The target is the ribosomal protein S18 acetylase RimI-like enzyme from Gammaproteobacteria.

Target sequence: MDNASLKIEIADYHNAAHRAGIITLMSAYALDPMGGGEVLPHEVLMNLCDALAGEVGAITLLAFDGENAVALLTALRGFSTFKCKPLLNIHDVMVLSQYRGQGLSDRMIAVLEEFARCHDYCKLTLEVLANNLSAQRVYQRCGFAPYELDPEQGAATFWQKQLI

Starting minibinder sequence: DEDREFALYLVRQAYFFYKNRIVTEDALLKFFESYNDPGKDGIFSKYREDVLEELREEFPDHPELLRKLEEIVNR

A model of the two together, with the target as the first chain:
Amino acid sequence: MDNASLKIEIADYHNAAHRAGIITLMSAYALDPMGGGEVLPHEVLMNLCDALAGEVGAITLLAFDGENAVALLTALRGFSTFKCKPLLNIHDVMVLSQYRGQGLSDRMIAVLEEFARCHDYCKLTLEVLANNLSAQRVYQRCGFAPYELDPEQGAATFWQKQLI
Amino acid sequence: DEDREFALYLVRQAYFFYKNRIVTEDALLKFFESYNDPGKDGIFSKYREDVLEELREEFPDHPELLRKLEEIVNR
């Protein structure tokens, strides 16, 4: 049963198995305290994959154990004005608890990095909670570091203003 | 038919999550209720007979849960 290699694929947002994997993994992620601790709204469950298919530059990676989707990574296109080149922001990284600690996040990031290099993206970015030390260790191992233009000014922080 | 396959893959993934204790019974039921809203072209109701068959194949050892899932699909 569990002798199959884990396979990492670039999702096709119109493929039935990929859509089911994305929706179920995102539903489980949303219930986790680190994902917000709330059930995804009905509109999200119904529309997410079609919305992502229409989002220019959106890419989702899925990891499969046989036919079961067990991890995902979704990245969204951004742009570096100083480099005049696109970038990929890693928006979601979700690995089912039974599959953590096996380097699966590292593998998905490596696949995204290869994709990004081949398509002339200038960098990968992400936001990680200050207290999520396990995720920070993974990202540091993968070559991420806090963004600082001037070390004396500190690292950038992520801010929002709700509009809805 | 991609929509039919999607509905069946949702059932299989949901069983995998439940079997491995990734989700509780309550979370599973809420997921099915969210996808089978009668006023919004519930995908499980659209493929009702195929979905019921798949549920019976996946959840035979959980008769009370299966009954609740069948009730949602038959709405």

All structures and binding outcomes described here are computed, not measured.

The first candidate mutates the binder's second helix, and my guess from the modelling is that Tyr35→Phe strengthens binding. The tyrosine rests against target Ile23, Leu45 and Met46 and hydrogen-bonds to the backbone of Leu45. Phenylalanine gives up that bond and the Met46 contact but stays against Ile23 and Leu45. This nonpolar patch probably suits a plain ring, which has no hydroxyl to pull away from water. The candidate becomes the incumbent, the design on which further mutations are made and judged.

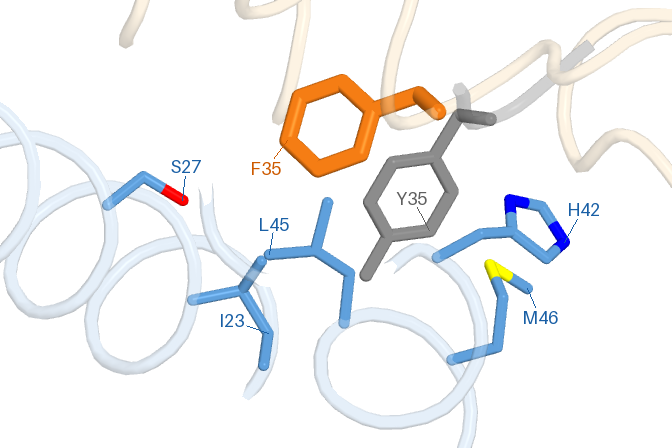
Binder Tyr35→Phe, with the old side chain in gray, the new one in orange, and target Ile23, Ser27, His42, Leu45 and Met46 in blue. Each close-up shows one of several predicted models, with close polar atoms joined by dashes; some don't hold up in repeat predictions, and the text doesn't count them.

Gln13→Thr, in the binder's first helix, is predicted to weaken binding greatly. Glutamine lies along target Thr24, Asn68 and Ala69, hydrogen-bonding to Thr24 and the backbone of Ala69. Threonine only touches Thr24 and makes neither bond. It is also polar, but seems too short to bridge these two parts of the target. Gln13 stays.

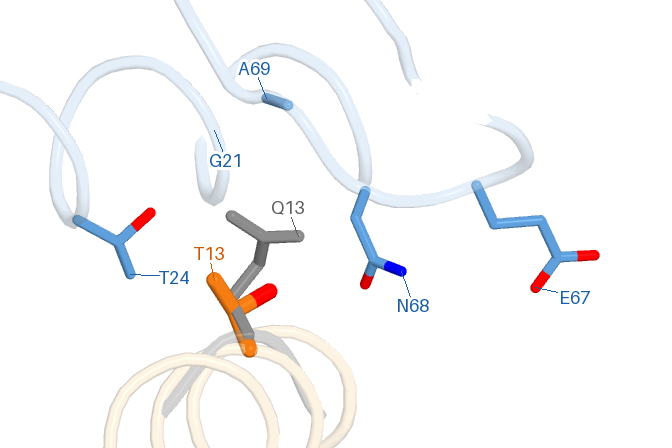
Binder Gln13→Thr, with target Thr24, Asn68 and Ala69.

On this prediction, Phe6→Ile in the first helix would make binding weaker. The ring covers target Arg19, Ala20 and Ile23, whereas isoleucine meets Ala16 and Arg19. Binder Glu2 also loses its hydrogen bond to the target's Ala16 backbone, and binder Lys40 leaves target His42. Hydrophobic character alone is apparently not enough to replace the ring, and Phe6 is kept.

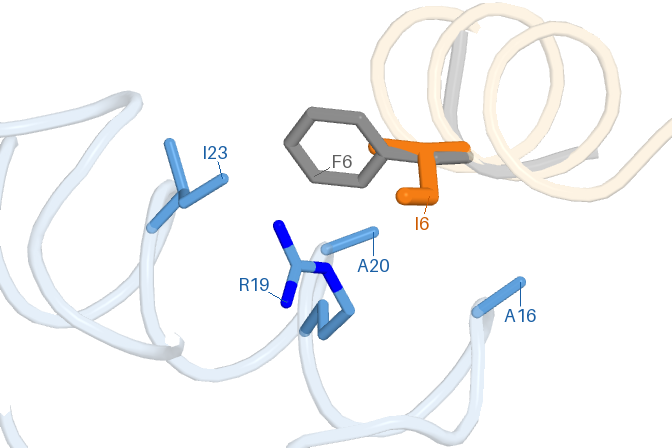
Binder Phe6→Ile, with target Ala16, Arg19, Ala20 and Ile23.

With Asn36→Tyr, in a binder loop, computed binding comes out about equal to the incumbent's. Asparagine has no stable contact with the target, and tyrosine only grazes target His42. Elsewhere, binder Ile22 gains contact with target Gln98 while binder Lys40 loses His42. The position seems too peripheral for a larger side chain to pay, and the mutation is not carried forward.

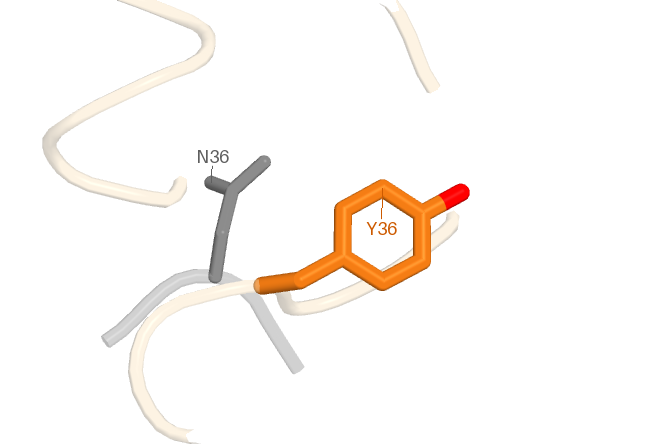
Binder Asn36→Tyr, with no target residue near enough to be drawn.

My reading of the prediction is that Phe16→Ile, in the first helix, weakens binding sharply. Phenylalanine sits against target Asn68, Val70 and Tyr99, but isoleucine reaches only Asn68. Nearby, binder Gln13 loses its hydrogen bond to target Thr24 and its packing against Ala69, although binder Ile22 gains target Gln98. A shorter, branched side chain probably cannot fill the space beside Val70 and Tyr99. The incumbent stands.

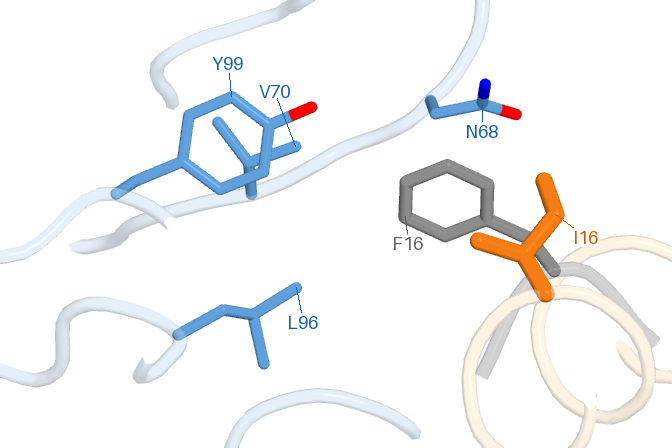
Binder Phe16→Ile, with target Asn68, Val70, Leu96 and Tyr99.

Phe16→Ala, at the same binder position, greatly weakens modelled binding to the target. The remaining methyl group just brushes target Asn68, the contacts with Val70 and Tyr99 disappear, and binder Lys40 leaves target His42. The likely cost is the nonpolar surface that the ring buries, and the mutation is dropped.

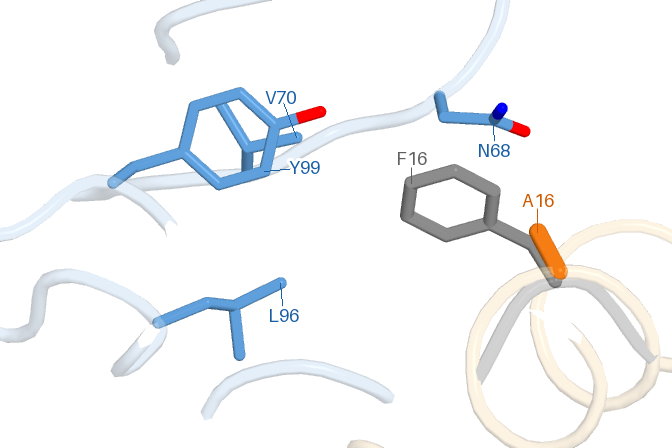
Binder Phe16→Ala, with target Asn68, Val70, Leu96 and Tyr99.

As predicted here, Phe6→Ser would make binding much weaker. Serine touches only target Ala16, abandoning the ring's contacts with Arg19, Ala20 and Ile23. It fares worse than isoleucine, which still reaches Arg19, suggesting that this position needs enough length to engage that stretch of the target helix. Phe6 stays.

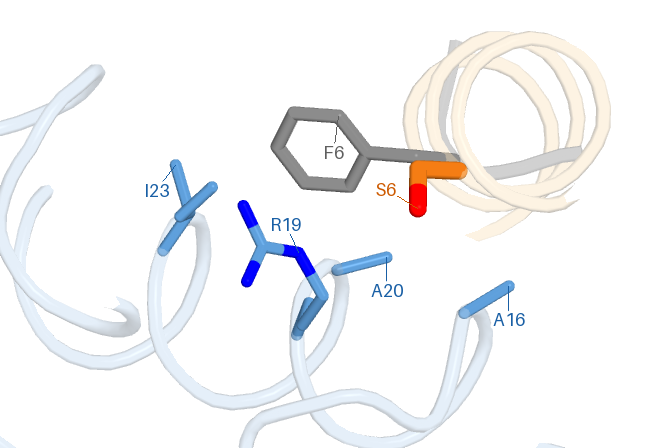
Binder Phe6→Ser, with target Ala16, Arg19, Ala20 and Ile23.

With Phe16→His, predicted binding comes out far weaker than for the incumbent. Histidine keeps contact with target Asn68 and adds a hydrogen bond to it, but loses Val70 and Tyr99. The smaller, more polar ring appears a poor substitute for the phenyl group even with the new bond, and it is not adopted.

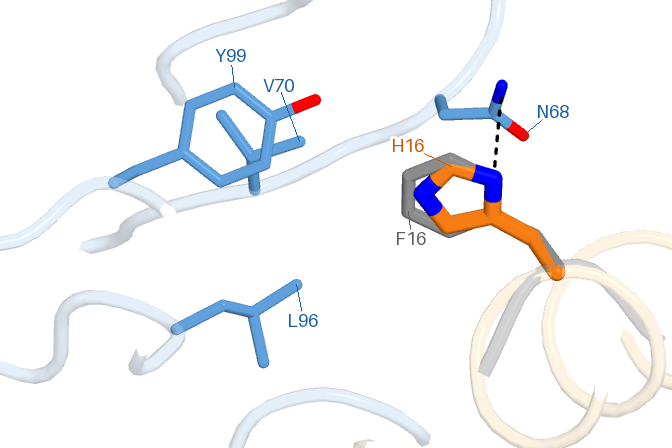
Binder Phe16→His, with target Asn68, Val70, Leu96 and Tyr99.

I expect from the model that Phe16→Gln weakens binding. Glutamine also holds target Asn68 while losing Val70 and Tyr99. Other contacts shift: binder Ile22 and Ala27 gain target Gln98 and Leu31 respectively, binder Gln13 loses its hydrogen bond to target Thr24, and binder Asp37 and Lys40 leave target His42. The penalty is smaller than for the other replacements of Phe16, for reasons the contacts do not make clear. The incumbent is unchanged.

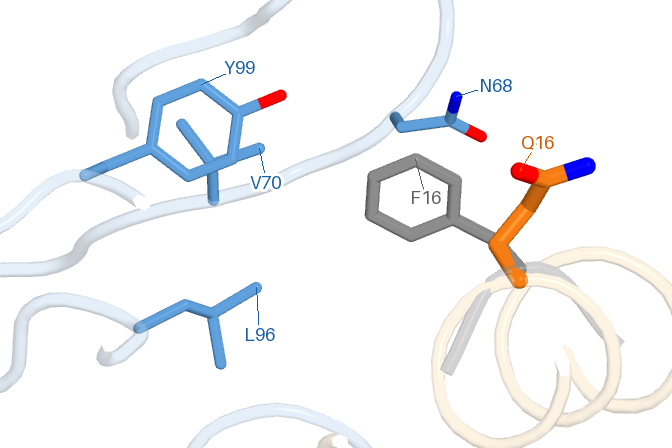
Binder Phe16→Gln, with target Asn68, Val70, Leu96 and Tyr99.

Tyr9→Val, in the binder's first helix, leaves computed binding about as it is. Tyrosine lies over target Ala16 and Ala17. Valine meets Ala20 instead, and binder Glu5 picks up Ala16. One small nonpolar contact seems to serve about as well as another here. With no clear gain, Tyr9 is retained.

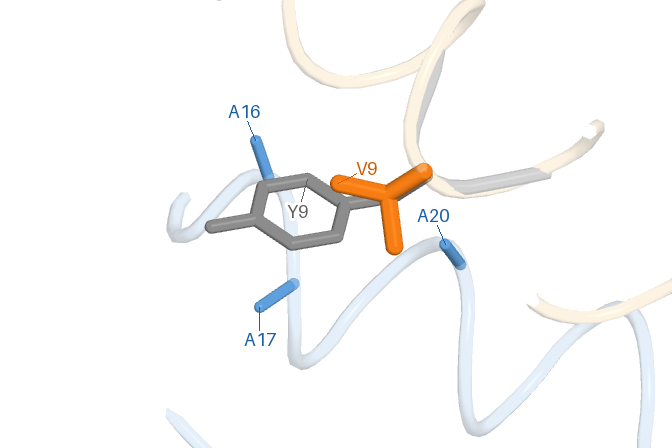
Binder Tyr9→Val, with target Ala16, Ala17 and Ala20.

On this prediction, Phe31→Tyr in the second helix would make binding far weaker. Phenylalanine rests against target Ser27. Tyrosine keeps that contact and adds Thr24, while binder Lys30 loses target Val39. The hydroxyl may be costly to accommodate at the interface, though the contacts alone do not explain so large a drop. Phe31 stays.

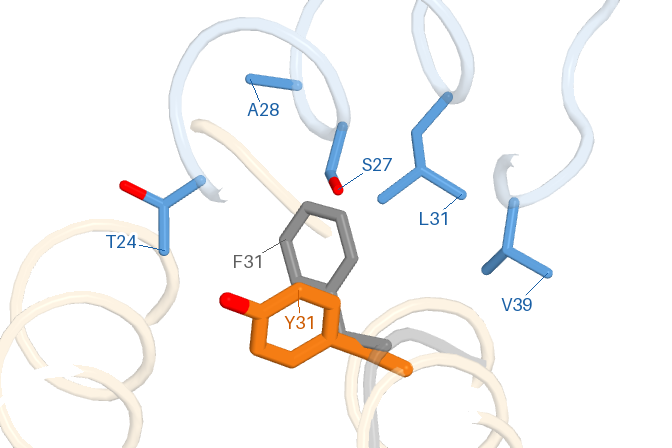
Binder Phe31→Tyr, with target Thr24, Ser27, Ala28, Leu31 and Val39.

With Phe6→Gln, modelled binding comes out about level with the incumbent's. Glutamine gives up target Ala20 and Ile23, but lies against Ala16 and Arg19 and hydrogen-bonds to the arginine. That bond, which neither isoleucine nor serine makes, plausibly offsets the loss of the ring. The incumbent keeps Phe6.

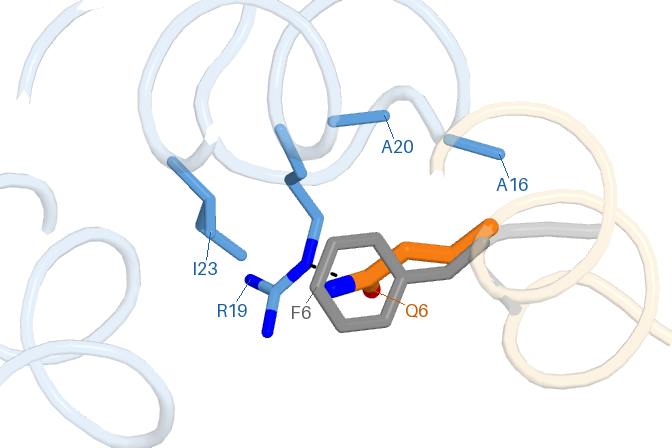
Binder Phe6→Gln, with target Ala16, Arg19, Ala20 and Ile23.

My guess from the computed result is that Phe17→Gln, in the first helix, strengthens binding. Phenylalanine contacts target Thr24, Leu25, Ala28 and Leu96. Glutamine keeps only Thr24, but forms a hydrogen bond to its backbone. The other changes look unfavorable: binder Gln13 loses its bond to Thr24, binder Phe35 and Lys40 lose target Ile23 and His42 respectively, and binder Asp37 approaches the like-charged target Glu43. A well-placed backbone bond may outweigh all this, but the contacts explain the gain only in part. This candidate becomes the incumbent, with Gln17 alongside Phe35.

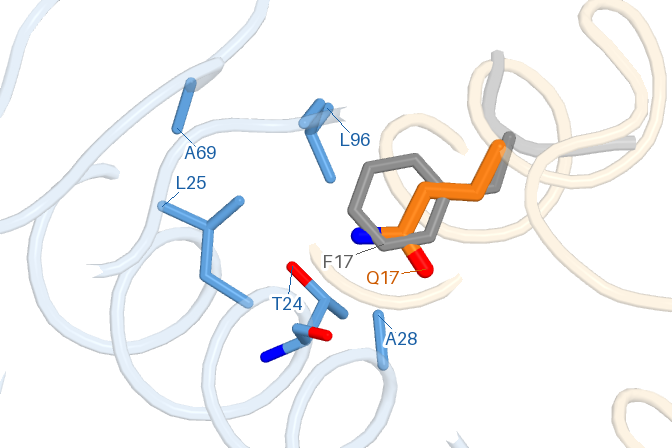
Binder Phe17→Gln, with target Thr24, Leu25, Ala28, Ala69 and Leu96.

Gln17→Ala in the binder is predicted to weaken binding severely. Alanine loses both the packing and the backbone hydrogen bond at target Thr24 and makes no lasting contact of its own. Binder Asp37 is no longer close to target Glu43, but that relief does not rescue the candidate. This suggests that glutamine contributes through its own contacts, beyond simply removing a bulky ring. Gln17 is kept.

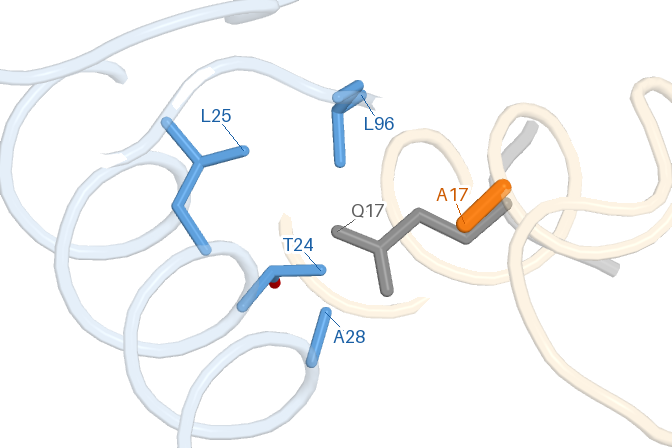
Binder Gln17→Ala, with target Thr24, Leu25, Ala28 and Leu96.

As modelled, Ala27→Gln in the second helix would make binding stronger. Alanine scarcely reaches target Leu31, whereas glutamine settles against it. The methylene groups of the longer side chain probably supply nonpolar contact while the amide can remain in water. The mutation joins Gln17 and Phe35 in a new incumbent.

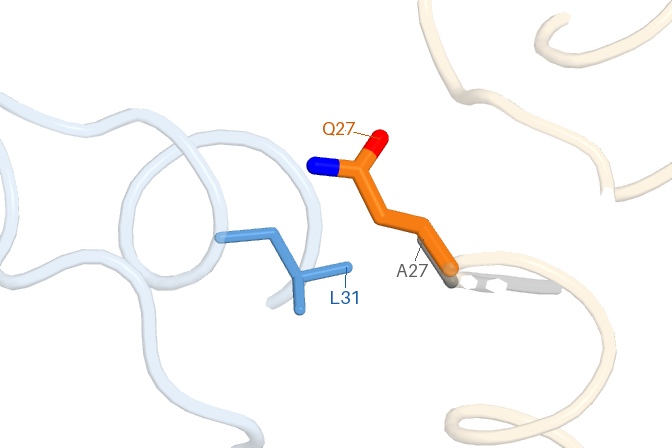
Binder Ala27→Gln, with target Leu31.

With Phe31→Tyr on this new background, predicted binding comes out weaker than for the incumbent. Phenylalanine now touches target Thr24 and Ser27, while tyrosine lies against Ser27, Ala28 and Leu31 and hydrogen-bonds to the Ala28 backbone. Binder Gln13 gains a bond to the backbone of target Glu67, but binder Gln17 trades its packing against target Thr24 for Leu96, and binder Asn20 no longer rests against target Gln98. In both backgrounds tyrosine costs contacts elsewhere, so the hydroxyl may unsettle the fit even when it finds a partner. Phe31 stays.

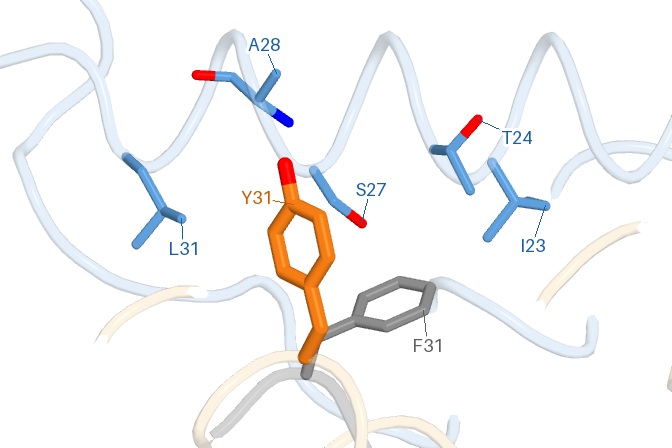
Binder Phe31→Tyr, with target Ile23, Thr24, Ser27, Ala28 and Leu31.

The best design overall carries Phe17→Gln, Ala27→Gln and Tyr35→Phe. It is predicted to bind far better than the starting design, and its interface is modelled with confidence.

Final sequence: DEDREFALYLVRQAYFQYKNRIVTEDQLLKFFESFNDPGKDGIFSKYREDVLEELREEFPDHPELLRKLEEIVNR

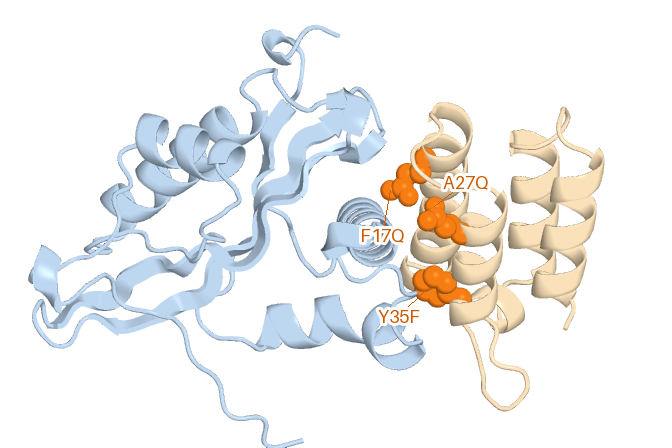
The whole final complex, with the target in pale blue, the binder in pale orange, and the side chains that differ from the start as orange spheres.

For this target, the predictions favor a first helix that combines aromatic packing with long polar side chains. Binder position 16 does best with phenylalanine against target Asn68, Val70 and Tyr99. Positions 13 and 17 favor glutamines, which reach the backbone of target Ala69 and Thr24 respectively. Position 6 accepts either phenylalanine across target Arg19, Ala20 and Ile23 or glutamine bonded to Arg19. On the binder's second helix, the predictions favor glutamine at 27 against target Leu31, phenylalanine at 31 against target Thr24 and Ser27, and phenylalanine at 35 against target Leu45 and Met46. Binder positions 9 and 36 each tolerate the one substitution tried. The predictions argue against shortening Gln13 or Gln17, replacing Phe16 with a smaller or more polar residue, placing isoleucine or serine at 6, and putting a hydroxyl on the ring at 31 or 35.